# Nanobody mutants against a NIPSNAP family containing protein

The starting design was a 118-residue nanobody (VHH) that met its target, a NIPSNAP family containing protein, with all three CDR loops. All structures and binding effects described here were computed, not measured.

Target sequence (possibly a single domain): MKTIQLRTYTIVDGEFDAFLEWWKEWMPRVRAAAGFGIEFAYAVRESNQFVWAVSIEGDEAAFLELESTYMASEGRAEAFAGVPQRVAVSKVGFVEALA

Starting nanobody: QVQLVQSGGGLVQAGGSLRLSCAASVRIDSDFLIGWYRQAPGKQRELVADILGSSHTKYADSGKGRFTISRDNAKNTVYLQMNRLKPEDTAVYYCHAESSISIAGDAWGQGTQVTVSS

The two are predicted to dock like this:
Amino acid sequence: MKTIQLRTYTIVDGEFDAFLEWWKEWMPRVRAAAGFGIEFAYAVRESNQFVWAVSIEGDEAAFLELESTYMASEGRAEAFAGVPQRVAVSKVGFVEALA
Amino acid sequence: QVQLVQSGGGLVQAGGSLRLSCAASVRIDSDFLIGWYRQAPGKQRELVADILGSSHTKYADSGKGRFTISRDNAKNTVYLQMNRLKPEDTAVYYCHAESSISIAGDAWGQGTQVTVSS
Repeated sequence: MKTIQLRTYTIVDGEFDAFLEWWKEWMPRVRAAAGFGIEFAYAVRESNQFVWAVSIEGDEAAFLELESTYMASEGRAEAFAGVPQRVAVSKVGFVEALA
Repeated sequence: QVQLVQSGGGLVQAGGSLRLSCAASVRIDSDFLIGWYRQAPGKQRELVADILGSSHTKYADSGKGRFTISRDNAKNTVYLQMNRLKPEDTAVYYCHAESSISIAGDAWGQGTQVTVSS
């Protein structure tokens, strides 16, 4: 069973390229090290949005346990150290894959 | 910025119950870790319970079996139900919120005094 969490961000005006550079530098590596897969990641430049999904093999309880560990991890702390707030609005939720 | 407003503390006799509330100023999605901490005079602030998403809970040993953390997404509110209170539960209780996508400061509630008399 795979559990998938969709993340939809609207990025602060003028911060889009800096956000993408930071995300590419850190998130694939740090999420993988924590045990997550990345299903996709898309930059939607027309609307200044970034849409991506993280996943695990397991149920929602297992996902949340791993997310809790990730939030306390040194890897996450390193990735966010000195990074300004670039996400203006976010929506995060669990989704069902249809394809 | 997330702002947290607490309510529900006070004076209660040993064996009694209290429910603490922590209302968030923004929608709290599944990536929010919200917890209750307490600090007795002369002691360090310690975790009591936290909840991530709708159902992932952790409890400190001191309150395990007596305390229950829960959340009401419609009200953007997290609760700590405290039963069978003991004098050693006397402390200022703080709620805390953190999102997995933001480090723009942890958010802390203003604190609420819980006093358990014998």

Numbering runs sequentially along each chain, without an antibody scheme. CDR1 lay against a target strand around Val92 and reached target Met71, while CDR2 covered the target helix from Leu64 to Ser68. CDR3 hydrogen-bonded to target Arg7, Glu67, Arg76 and Gln85, and packed against target Tyr9, Phe80 and Val87. This design served as the first lead. Mutated positions always belong to the nanobody.

## His56Tyr

His56 in CDR2 packed against target Leu64 and Glu65 and hydrogen-bonded to the latter. With tyrosine there, predicted binding was essentially unchanged. The larger ring added packing on target Ser68, but the Glu65 bond disappeared, as did hydrogen bonds from nanobody Asp29, Ser30 and Ser100. The extra packing may have offset those losses. His56 was kept.

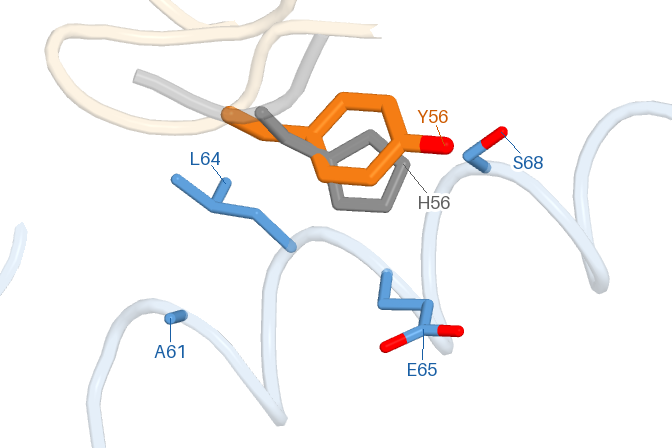
His56Tyr beside target Leu64, Glu65 and Ser68, with the old side chain gray, the new one orange and target residues blue. These views use one predicted model apiece and draw its polar contacts as dashes; the discussion ignores those that don't recur across predictions.

## Lys58Ile

Lys58, also in CDR2, donated a hydrogen bond to target Ser68. The modelled interface deteriorated sharply with isoleucine, and the mutant could not be placed reliably. A branched hydrocarbon may suit this polar spot poorly. The mutation was dropped.

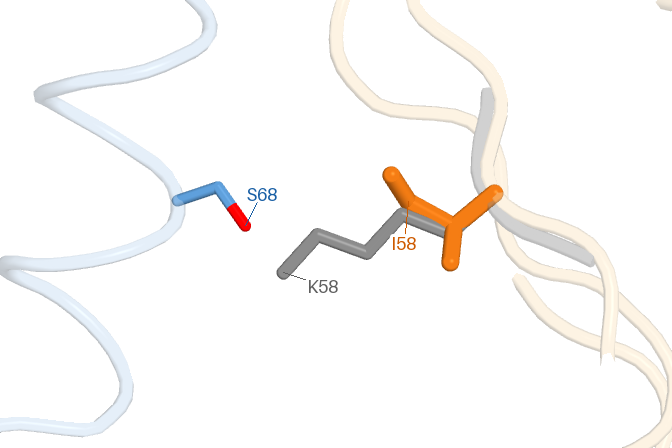
Lys58Ile overlaid on the lead's pose, near target Ser68.

## Asp29Trp

Asp29 in CDR1 packed on target Val92 and hydrogen-bonded to its backbone. Tryptophan was computed to be unfavorable. It rested on target Lys91 and made neither Val92 contact, suggesting that the indole was too bulky to sit close to the strand. The lead stayed as it was.

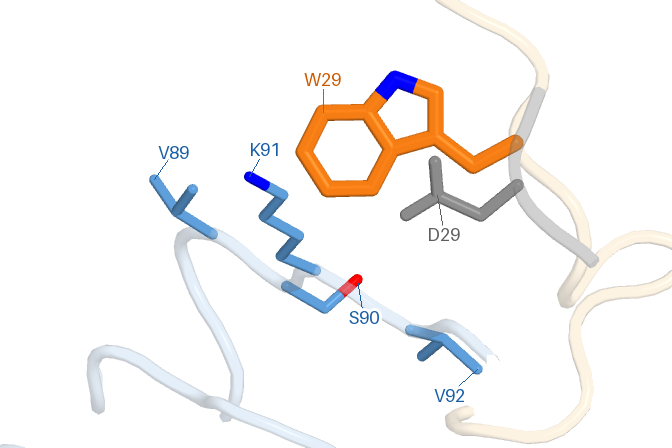
Asp29Trp beside target Lys91 and Val92.

## Lys58Glu

This mutant reversed the charge of Lys58, the hydrogen-bond partner of target Ser68. Predicted binding stayed about the same. Glutamate only grazed Ser68, while nanobody Leu52 gained packing on target Met71. Given the isoleucine result, a flexible polar side chain seemed to matter more than positive charge or that particular bond. Lysine was retained.

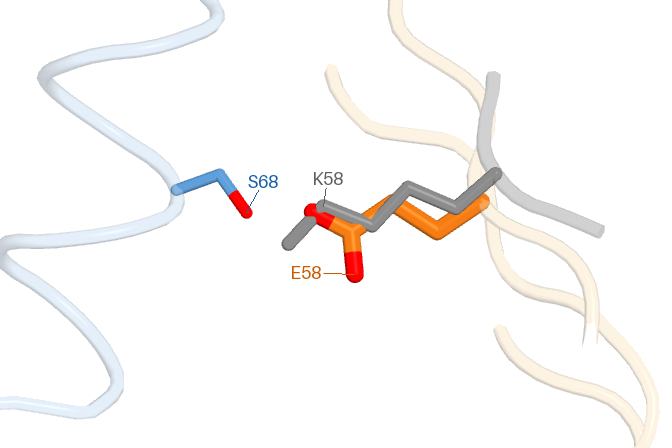
Lys58Glu near target Ser68.

## Leu52Tyr

Leu52 in CDR2 lay against target Leu64, Glu67 and Ser68. The tyrosine mutant was expected to be a weaker binder and was set aside. Its ring traded Ser68 for target Met71 and hydrogen-bonded to Glu67, and nanobody His56 and Ile101 gained contacts. However, nanobody Ser100 lost its own bond to Glu67, and Asp29 and Ser30 in CDR1 lost theirs to the target. The ring may have nudged the other loops out of position.

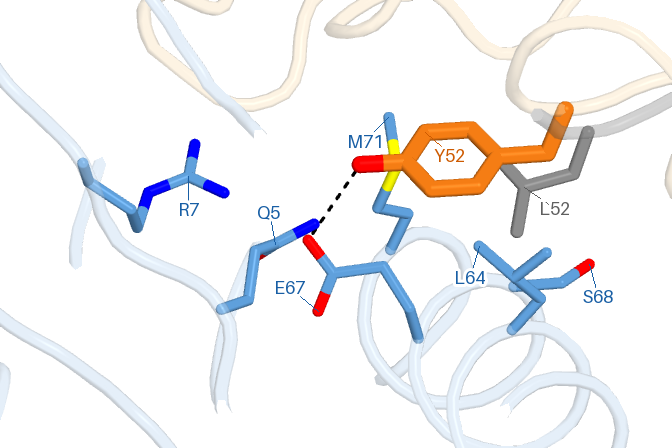
Leu52Tyr among target Leu64, Glu67, Ser68 and Met71.

## Leu33Ile

Leu33 in CDR1 packed on target Met71. Swapping it for its isomer improved the modelled interface, and this mutant became the current lead. Ile33 still touched Met71, and nanobody Arg27 gained a hydrogen bond to the backbone of target Ser90. Branching nearer the main chain may have steadied CDR1 while preserving a hydrophobic partner for the methionine.

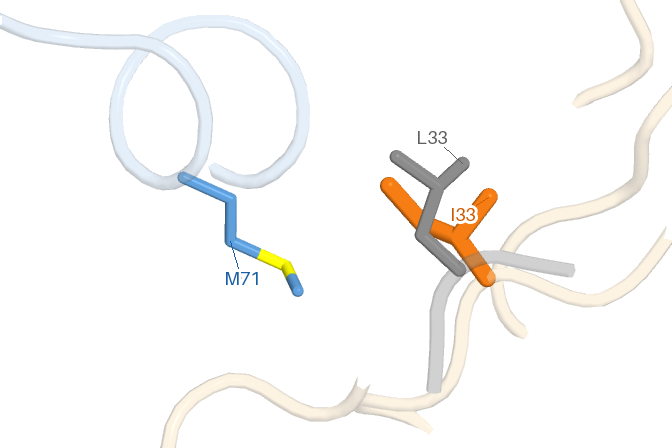
Leu33Ile against target Met71.

## Ser55Gly

Ser55 in CDR2 made only glancing contact with target Glu60 and Leu64. With glycine, predicted binding was greatly reduced and no dependable pose emerged. Such light contacts did not explain the drop; glycine's backbone freedom may have loosened the loop. Serine stayed.

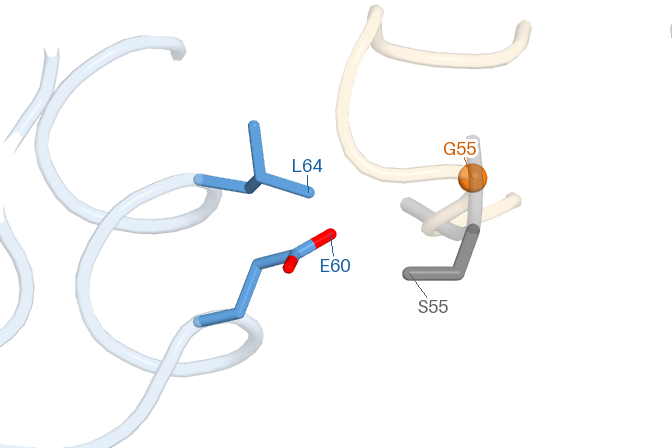
Ser55Gly overlaid on the lead's pose, near target Glu60 and Leu64.

## Arg27His and Asp31Tyr

In the current lead's CDR1, Arg27 bonded to the backbone of target Ser90 and packed on target Lys91. Asp31 formed a salt bridge with target Arg7 and touched target Val92. Together, the mutations were computed to be neutral, and neither was kept. His27 had no stable contact, and nanobody Asp29 lost its hold on the strand. Tyr31 stayed on Val92 and hydrogen-bonded to Ser90, which perhaps compensated, although the two effects could not be separated.

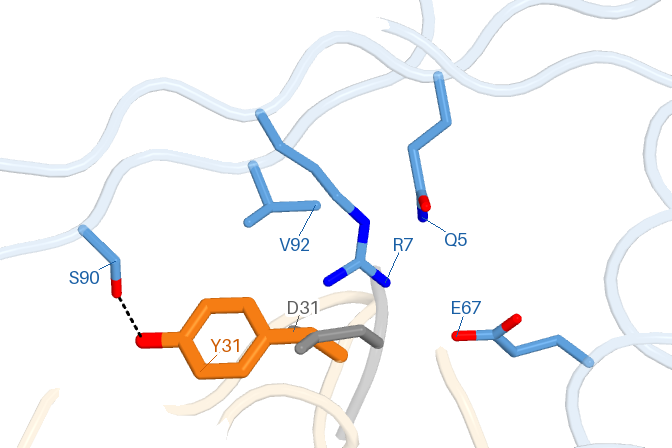
Asp31Tyr near target Arg7, Ser90 and Val92.

## Ser99Arg

Ser99 in CDR3 hydrogen-bonded to target Arg76 through its backbone. Arginine left predicted binding about where it was. The backbone bond survived, and a new hydrogen bond reached target Ser90. Its benefit may have been cancelled by the cost of immobilizing a long side chain. The mutation was not adopted.

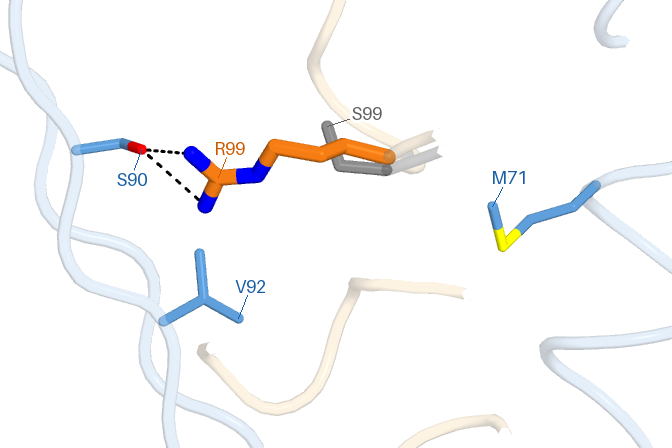
Ser99Arg near target Met71, Ser90 and Val92.

## Gly105Leu

Gly105 in CDR3 had no lasting contact with the target. Leucine was computed to be favorable and joined Ile33 in the current lead. It packed on Gln85 in a target loop, probably covering surface that glycine had left open. The gain came even though nanobody Arg27 and Asp29 lost contacts around target Ser90 and Lys91.

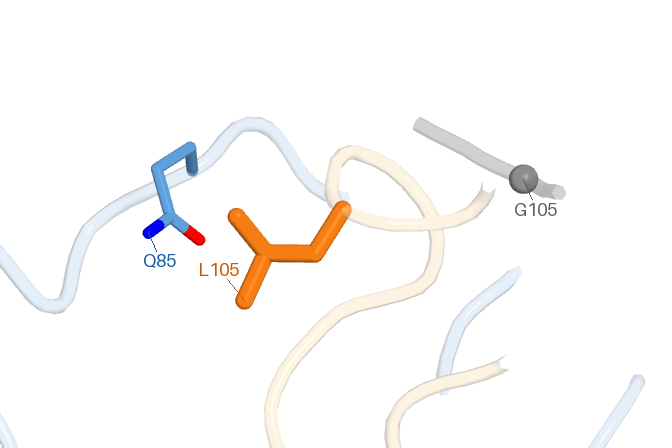
Gly105Leu beside target Gln85, with the earlier nanobody overlaid on the mutant's pose.

## Asp31Met

Asp31 in CDR1 now simply packed on target Val92. The modelled interface deteriorated with methionine, so aspartate remained. Met31 touched the same valine, leaving no obvious cause in the contacts. Since tyrosine had been tolerated in a double mutant, the site may prefer a polar group, acidic or not.

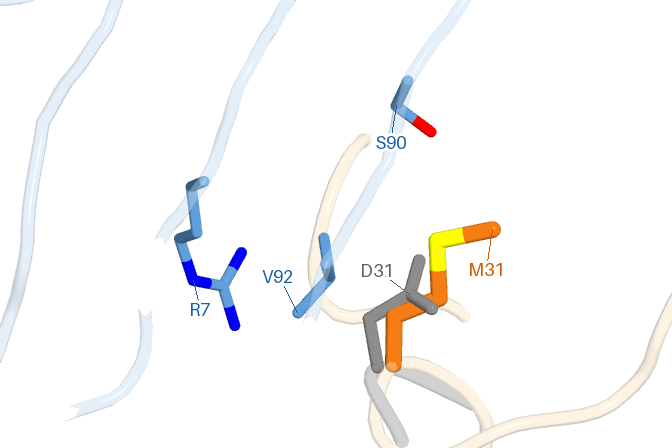
Asp31Met near target Arg7, Ser90 and Val92.

## Leu52Phe and Lys58Ala

In CDR2, Leu52 packed on target Leu64, Glu67 and Ser68, while Lys58 now only brushed Ser68. The double mutant was expected to be a far weaker binder and was discarded. It had no credible pose. Either mutation could have been responsible, since an aromatic ring at 52 and a nonpolar residue at 58 had each fared poorly before.

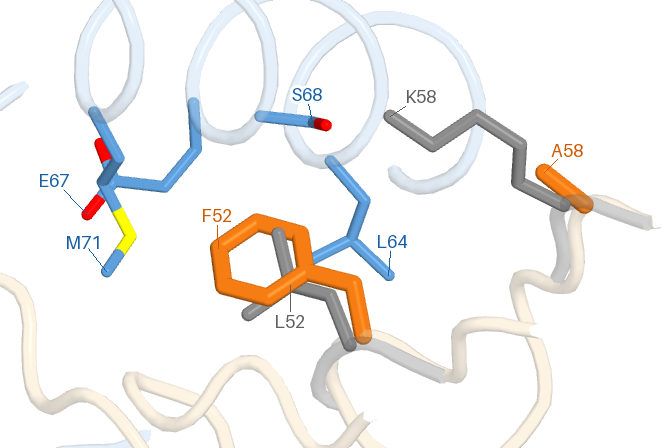
Leu52Phe and Lys58Ala overlaid on the lead's pose, near target Leu64, Glu67, Ser68 and Met71.

## Ser99Phe

Ser99 still held its backbone bond to target Arg76. Phenylalanine reduced predicted binding and was not kept. That bond persisted and nanobody Ile101 gained packing on target Ser90, but nanobody Ser30 and Ser102 lost their hydrogen bonds to target Gln5 and Gln85, respectively. A rigid ring may have displaced its neighbors where flexible arginine had not.

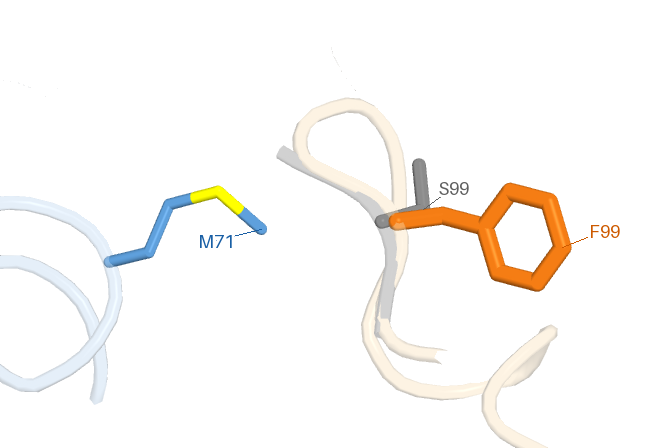
Ser99Phe near target Met71.

## Ser30Ala

Ser30 in CDR1 hydrogen-bonded to target Gln5. Removing its hydroxyl left the modelled interface about as good as before. Alanine merely skimmed target Val92, so the Gln5 bond apparently contributed little. The current lead kept serine.

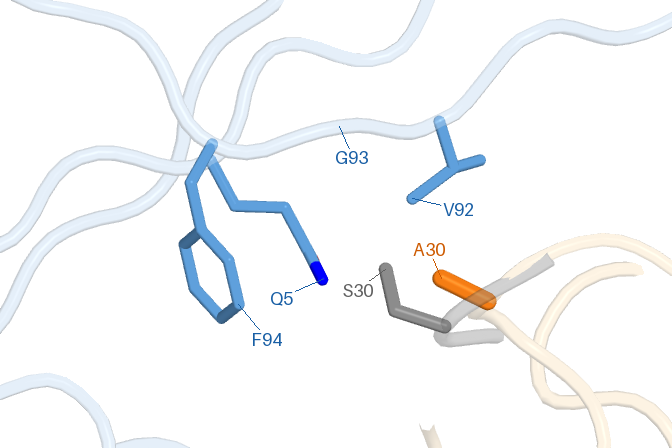
Ser30Ala near target Gln5, Val92 and Phe94.

## Asp29Gly and Ser30Asn

By now Asp29 made only faint contact with target Ser90, Lys91 and Val92, while Ser30 bonded to target Gln5. Predicted binding improved with this CDR1 pair, and both mutations entered the current lead. Gly29 stayed clear of the target, and nanobody Asp31 lost its packing, but Asn30 packed on Val92 and hydrogen-bonded to its backbone. An amide suits the exposed backbone of a strand, and glycine may have let the loop bend toward it. Neither mutation was tested alone.

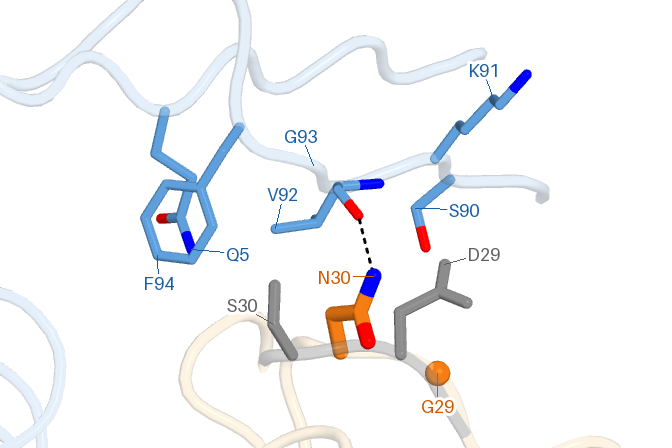
Asp29Gly and Ser30Asn near target Gln5, Ser90, Lys91 and Val92.

## Ser99Met and Leu105Phe

In CDR3, the Ser99 backbone bonded to target Arg76, and Leu105 packed on target Gln85. The two mutations together were computed to be strongly unfavorable and were rejected. Met99 kept the backbone bond, and nanobody Asp31 regained target Val92. However, Phe105 scarcely reached Gln85, and nanobody Ala104 lost its packing there. Loosening at that target loop was a plausible cause, though methionine may have shared the blame.

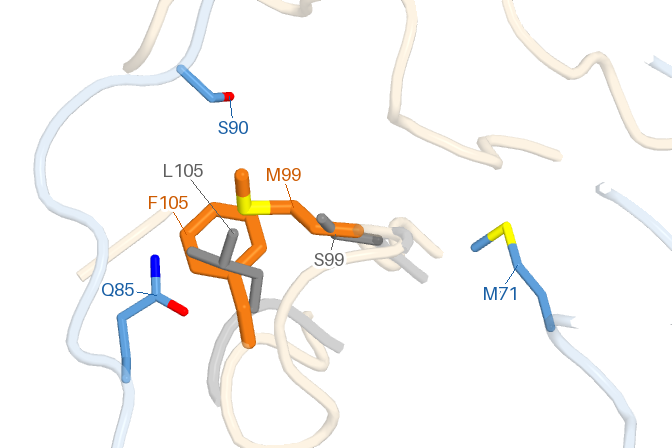
Ser99Met and Leu105Phe near target Met71, Gln85 and Ser90.

## The final design

The best design carried Asp29Gly, Ser30Asn, Leu33Ile and Gly105Leu. It had a confidently modelled interface and was expected to be a much stronger binder than the start.

Final nanobody: QVQLVQSGGGLVQAGGSLRLSCAASVRIGNDFIIGWYRQAPGKQRELVADILGSSHTKYADSGKGRFTISRDNAKNTVYLQMNRLKPEDTAVYYCHAESSISIALDAWGQGTQVTVSS

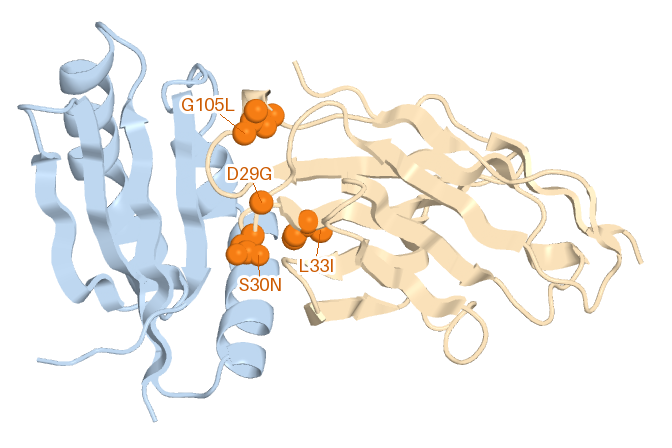
The final complex, with the target pale blue, the nanobody pale orange and side chains that differ from the start as orange spheres.

## What the predictions favored

The predictions favored medium-sized aliphatic side chains at three nanobody positions: Ile33 on target Met71, Leu52 on the helix around target Leu64, and Leu105 on target Gln85. At the strand, they favored Asn30, paired with Gly29, bonding to the target Val92 backbone. CDR2 did well with Ser55, a ring at 56 and a flexible polar residue at 58; the final Lys58 bonded to target Ser68 and formed a salt bridge with target Glu65.

CDR3 supplied much of the remaining interface, with Ser99 and Ser100 bonding to target Arg76 through their backbones. Ser100 also bonded to target Arg7 and Glu67, Ser102 and Ala104 met target Gln85, and Ile101 and Ile103 covered target Tyr9, Val87 and Phe80. Positions 100 to 104 were never varied, so their preferences remained untested.

The predictions argued against aromatic rings at 29, 52 and 99, methionine at 31, glycine at 55 and nonpolar residues at 58. Phenylalanine at 105 was also suspect, although it was tried only in a pair.